# Design review: a minibinder against a TrmB family transcriptional regulator

The target was a TrmB family transcriptional regulator from Halobacteria.

Target sequence: MDSEELVATLEDAGLSPYQATAYVTLLDLGTASATELAAASDVPKPRIYDVLDALESRGFVETYQNDSLRASAHSPDEVLSTLRGRAERLDAAAQEVEERWEQPELEGNHATIVREFGIVLKRAEEFISSATNQIQLSVTPTHFERLRPALMNAHDRGVSIRLSIHTDPAGEPPALDRLRGACTEARHRGLPAPFVALVDRHQTCFAHHPDSYDLYGVVVDDRTHTYVFHWYFMTSLWEHCDPLYAEPTGEPPVKYVDIRYCVRDVRGLLDEGATVEVGVEGFDITSSDPVSFDGRVTGTRFTPGSASDGVLQLAGQVTLLVETDGREVSVGGWGAIVEEVEATTITVERVIRSSGGPDA

Starting binder sequence: SDKELVEKVKELLEELEELLEEGKNGNPEAIPKWFEVYKEALDTFELVYLSEEIKPEVRRLLGEFLDLQFEFHVWHFFAMMEAKRQ

All structures and binding outcomes here were predicted by computer, and none was measured.

## Helix 2 and the far end of helix 3

Step 1 mutated binder glutamate 46, which formed a salt bridge with target Arg189, to arginine. Predicted binding weakened sharply relative to the start. No reliable pose emerged, but placing one positive charge against another probably turned attraction into repulsion.

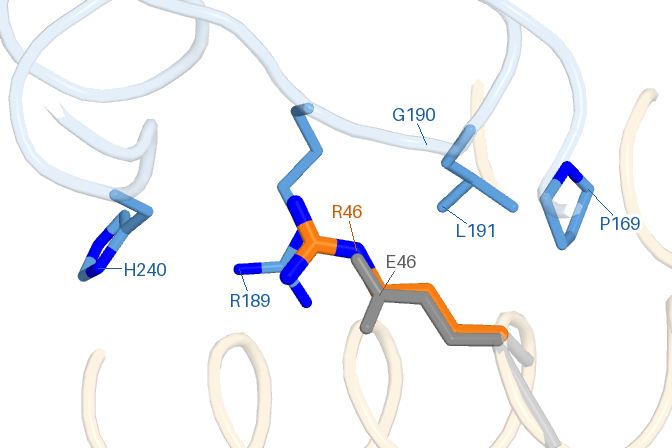
Glutamate 46 (gray) to arginine (orange), overlaid on the earlier pose, with target residues including Arg189 and Leu191 in blue. Throughout, dashed lines are the polar contacts of just the one model drawn; some don't hold up in repeat predictions, and the text doesn't count them.

Step 2 changed phenylalanine 35, which rested on target Val311, to tyrosine. The variant was expected to keep roughly the starting affinity and was not adopted. Tyr35 still met Val311, suggesting that the hydroxyl added little.

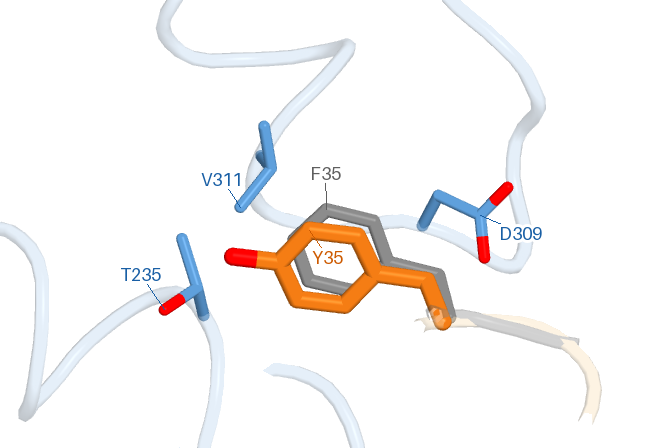
Phenylalanine 35 to tyrosine, with target Thr235, Asp309 and Val311.

Step 3 mutated alanine 83, which had no steady target contact, to threonine. With threonine introduced, computed affinity held about steady, and alanine stayed. The pose shifted, but Thr83 likewise found no lasting partner.

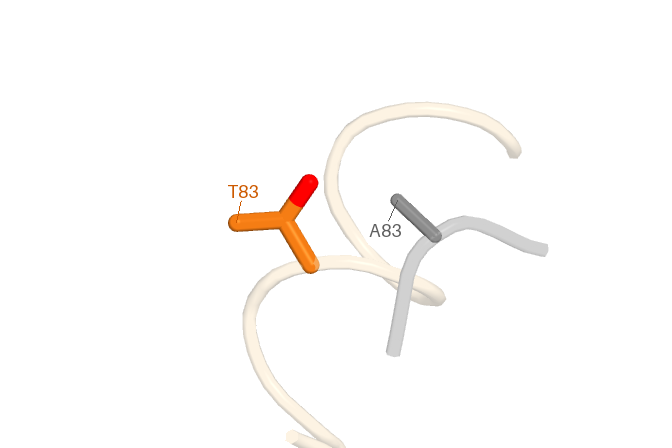
Alanine 83 to threonine, with no target residue near enough to draw.

Step 4 changed glutamate 46, the partner of target Arg189, to phenylalanine. Set against the start, this variant was predicted to be a far weaker binder. It could not be placed with confidence, and the likely cost was the missing negative charge.

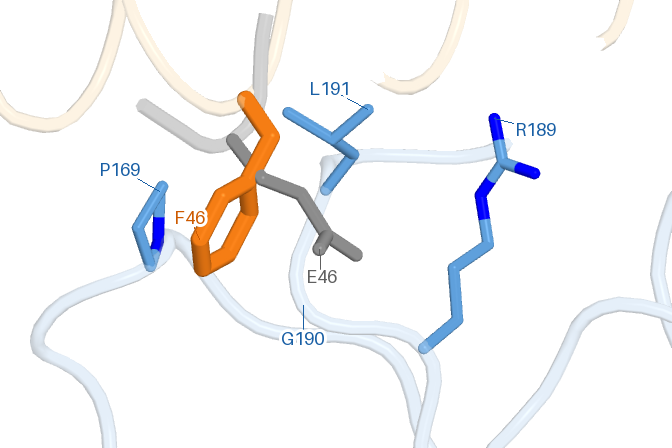
Glutamate 46 to phenylalanine, with target Pro169, Arg189, Gly190 and Leu191.

Step 5 mutated the same salt-bridging glutamate 46 to tryptophan. Modelled binding weakened greatly, again without a dependable pose, and the start remained the working design. All three replacements had removed the carboxylate, which pointed to a need for an acid near target Arg189.

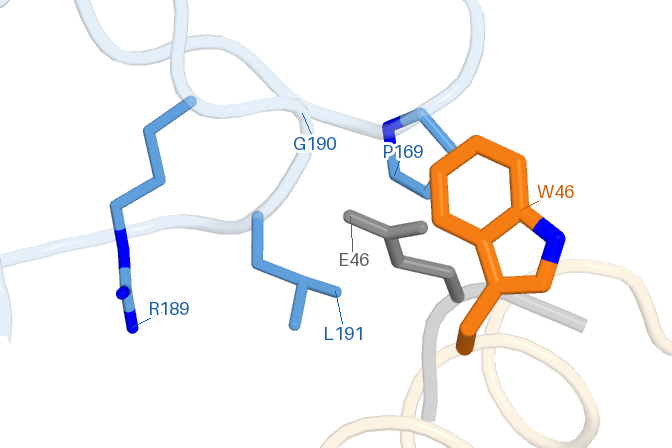
Glutamate 46 to tryptophan, with target Pro169, Arg189, Gly190 and Leu191.

Step 6 changed tyrosine 38, which lay against target Ser236 and His240, to glutamate. The variant was predicted to gain a great deal of affinity and became the working design. Glu38 only grazed His240, and binder Lys39 and Gln69 lost contact with target His240 and Tyr232, respectively, so the contacts did not explain the gain. An acid may have suited the histidine's surroundings better than a bulky ring.

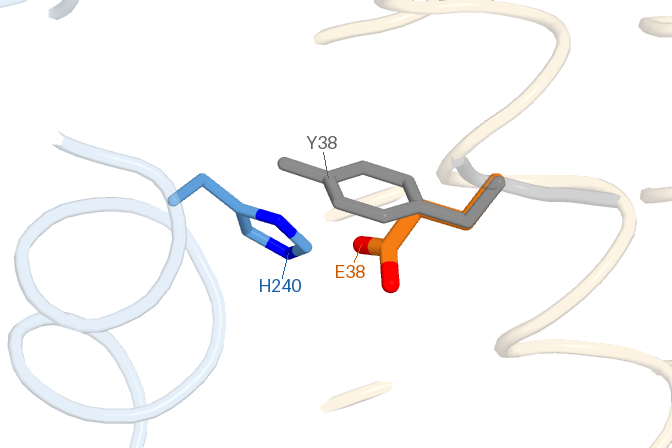
Tyrosine 38 to glutamate, with target His240.

## Along helix 3

Step 7 mutated leucine 66, which touched target His209, to asparagine. With this mutation added to the Glu38 design, predicted affinity fell. Asn66 merely brushed target Arg189, Pro192, Ala193, Pro194 and Tyr232. A polar amide probably paid a price for shedding water without gaining a firm partner.

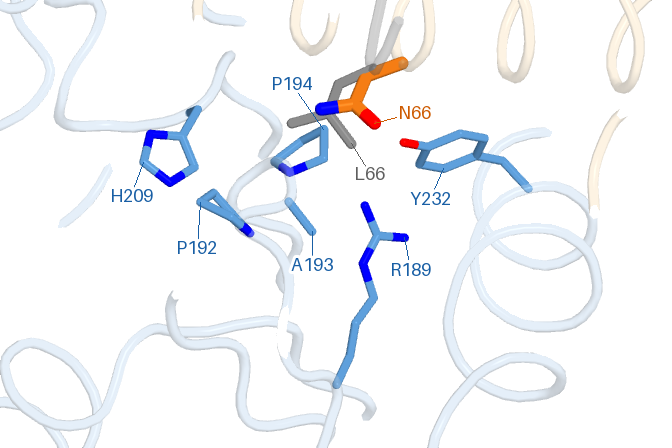
Leucine 66 to asparagine, with target residues including Pro192, Pro194, His209 and Tyr232.

Step 8 changed methionine 80, which leaned on target Trp231, to tyrosine. Set against the working design, the variant was modelled as a roughly equivalent binder and was not kept. In a shifted pose, Tyr80 retained Trp231, touched target Ala315 and hydrogen bonded to its backbone, yet these extra contacts brought no clear benefit.

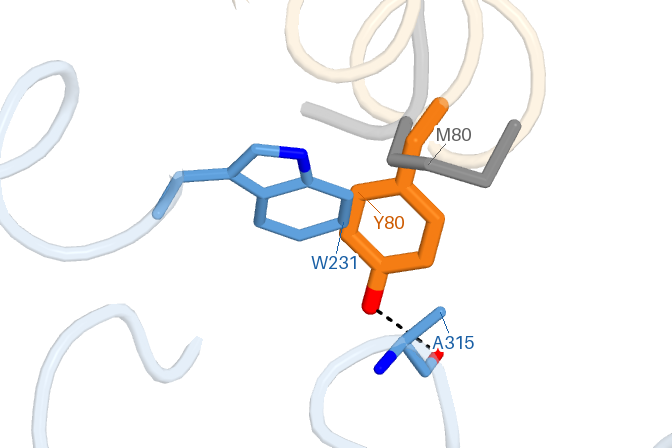
Methionine 80 to tyrosine, with target Trp231 and Ala315.

Step 9 mutated phenylalanine 77, nestled among target Tyr227, Val228 and Trp231, to arginine. Computed binding weakened relative to the working design. Arg77 kept both aromatic neighbours but lost Val228, suggesting that this hydrophobic patch preferred a nonpolar ring to a flexible, charged chain.

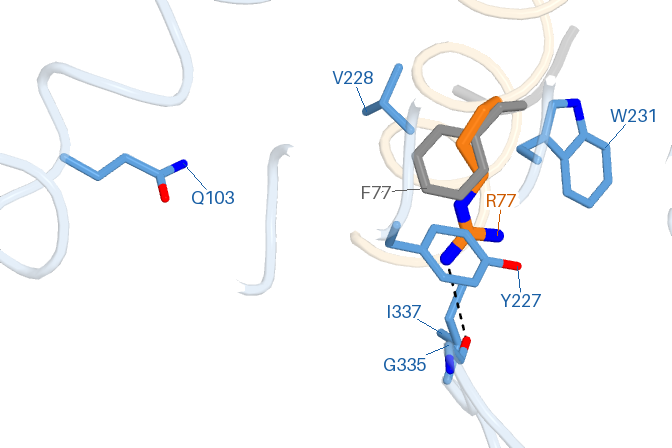
Phenylalanine 77 to arginine, with target residues including Tyr227, Val228 and Trp231.

Step 10 changed leucine 62, which contacted target Pro192, to tyrosine. The variant was expected to gain affinity, and Tyr62 joined Glu38 in the working design. The tyrosine lay against target Leu191 and Pro192 and hydrogen bonded to Arg189 and the Pro192 backbone. It probably suited this loop by offering both a broad packing surface and a polar tip.

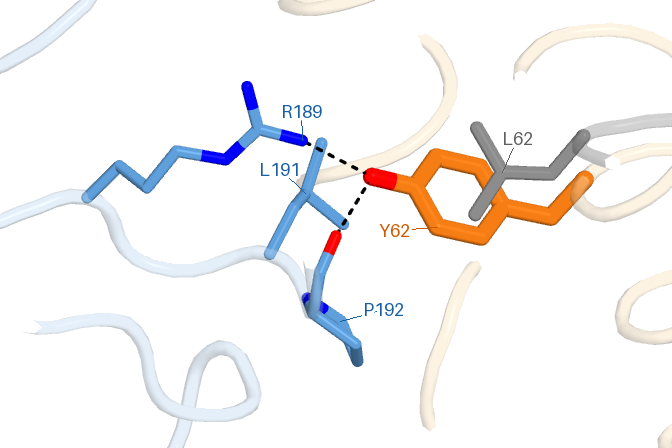
Leucine 62 to tyrosine, with target Arg189, Leu191 and Pro192.

Step 11 mutated leucine 66, by then only in light contact with target Arg189, Pro192 and His209, to phenylalanine. With the ring introduced, modelled affinity fell. Phe66 pressed against target Pro192, Ala193 and Pro194, while Arg189 lost its hydrogen bond to binder Tyr62 and gained salt bridges to binder Asp43 and Glu46. Taken with the asparagine result, this suggested a site suited to a nonpolar side chain of moderate size.

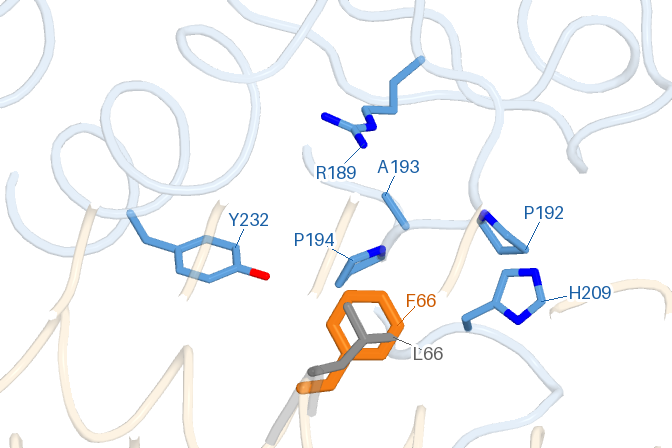
Leucine 66 to phenylalanine, with target residues including Arg189, Pro192, Ala193 and Pro194.

Step 12 changed glutamate 71, which sat against target Arg89, to tryptophan. Compared with the working design, the variant was a weaker predicted binder. The pose moved, and Trp71 made no consistent target contact. Removing an acid near the arginine may have cost some electrostatic attraction.

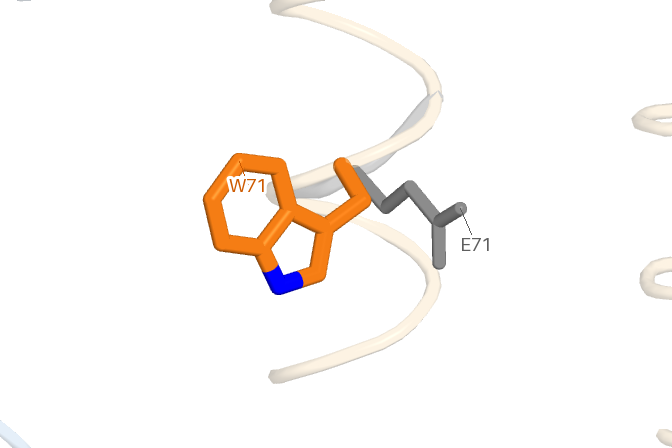
Glutamate 71 to tryptophan, with no target residue near enough to draw.

## Around target Val311, Ser236 and His240

Step 13 mutated binder phenylalanine 35, still resting on target Val311, to valine. Predicted binding was essentially unchanged, and phenylalanine stayed. Val35 reached Val311 just as phenylalanine and tyrosine had, so this contact apparently did not require a ring.

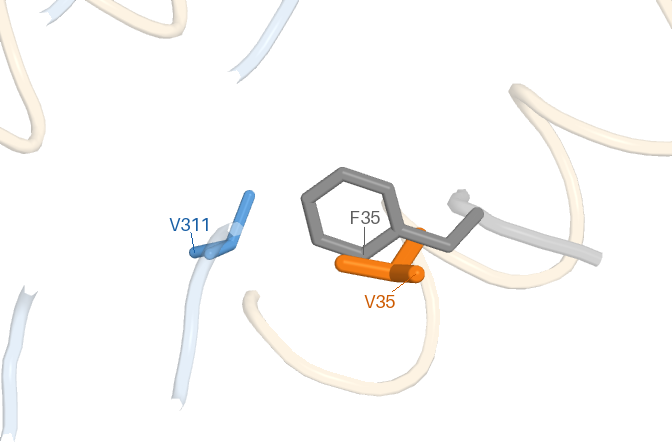
Phenylalanine 35 to valine, with target Val311.

Step 14 changed glutamine 69, which touched target Ser236 and hydrogen bonded to its backbone, to lysine. The variant was predicted to gain affinity and became the working design. Lys69 bonded to both the backbone and the side chain of Ser236. Target Arg189 also formed salt bridges with binder Asp43 and Glu46 and released its hydrogen bond to binder Tyr62. The same rearrangement had accompanied a loss in step 11, so lysine's hydrogen bonding seemed the likelier source of the gain.

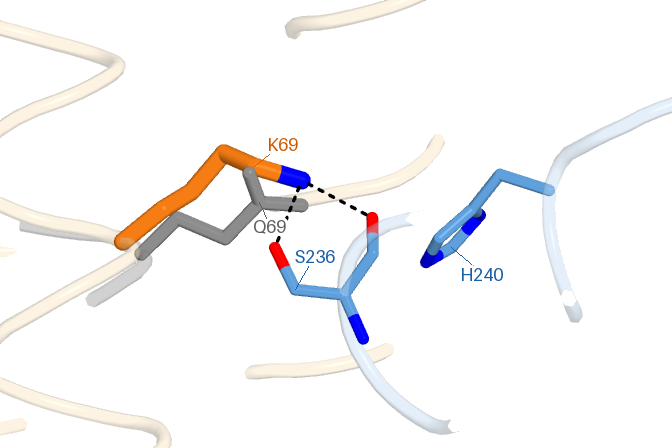
Glutamine 69 to lysine, with target Ser236 and His240.

Step 15 mutated leucine 42, which lay against target Leu191 and His240, to lysine. With this lysine in place, computed affinity dropped. The pose shifted, Lys42 only skimmed Leu191, and binder Glu38 and Asp43 lost their bonds to target His240 and Arg189, respectively. A positive charge probably fitted poorly at a nonpolar contact so close to Arg189.

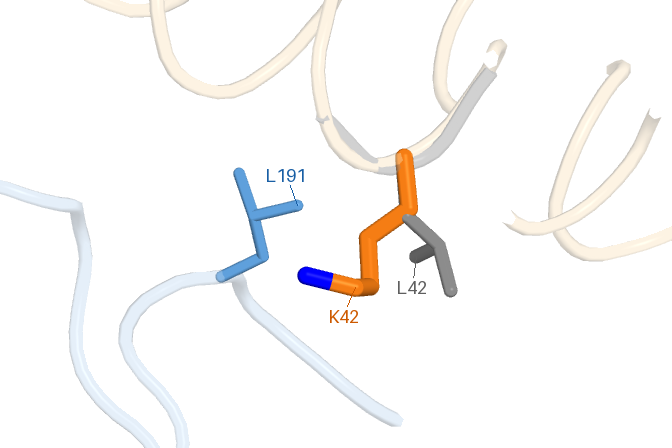
Leucine 42 to lysine, with target Leu191.

Step 16 changed glutamate 38, which by then both touched and hydrogen bonded to target His240, to histidine. Set against the working design, the variant was modelled as a far weaker binder. His38 still met His240 but lacked the hydrogen bond. Both histidine and tyrosine had fared much worse than glutamate here, suggesting that a carboxylate mattered more than ring packing.

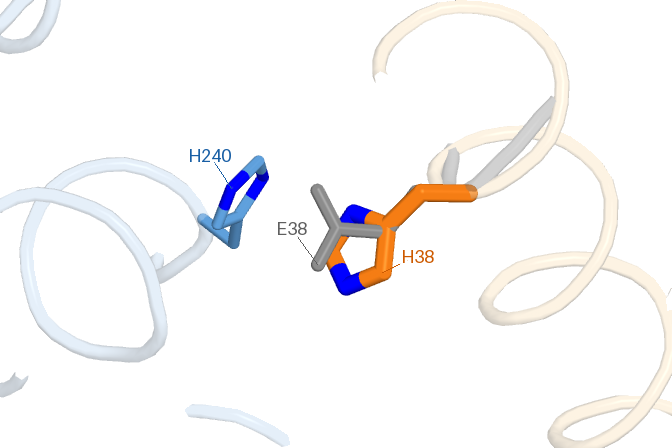
Glutamate 38 to histidine, with target His240.

## The whole interface

The best design was that of step 14, combining tyrosine 38 to glutamate, leucine 62 to tyrosine and glutamine 69 to lysine. It was predicted to bind far better than the start, with a confidently modelled interface.

Final binder sequence: SDKELVEKVKELLEELEELLEEGKNGNPEAIPKWFEVEKEALDTFELVYLSEEIKPEVRRLYGEFLDLKFEFHVWHFFAMMEAKRQ

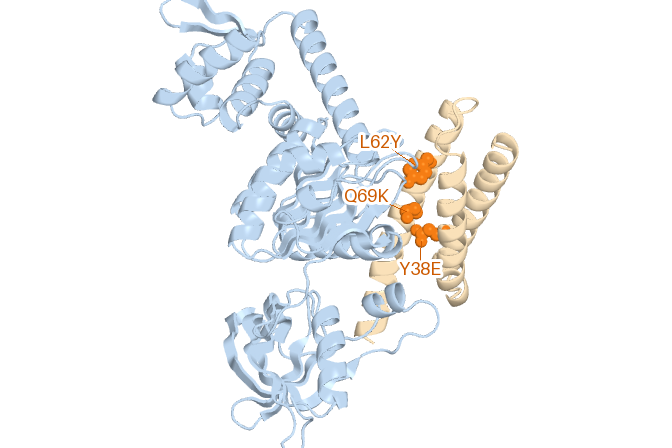
The final complex, with the target in pale blue, the binder in pale orange, and binder Glu38, Tyr62 and Lys69 as orange spheres.

On binder helix 2, the predictions favored glutamate at 38 facing target His240, glutamate at 46 facing target Arg189, and leucine at 42 between them against target Leu191. On helix 3, they favored tyrosine at 62 against target Leu191 and Pro192, a medium nonpolar side chain at 66, lysine at 69 bonding to target Ser236, glutamate retained at 71, and phenylalanine at 77 on the target's Tyr227, Val228 and Trp231 patch. Binder positions 35, 80 and 83 tolerated the mutations tried without clear benefit.

The predictions weighed most heavily against replacing the acids at 38 and 46. They also disfavored a positive charge at 42 or 77, an amide or aromatic ring at 66, and tryptophan at 71.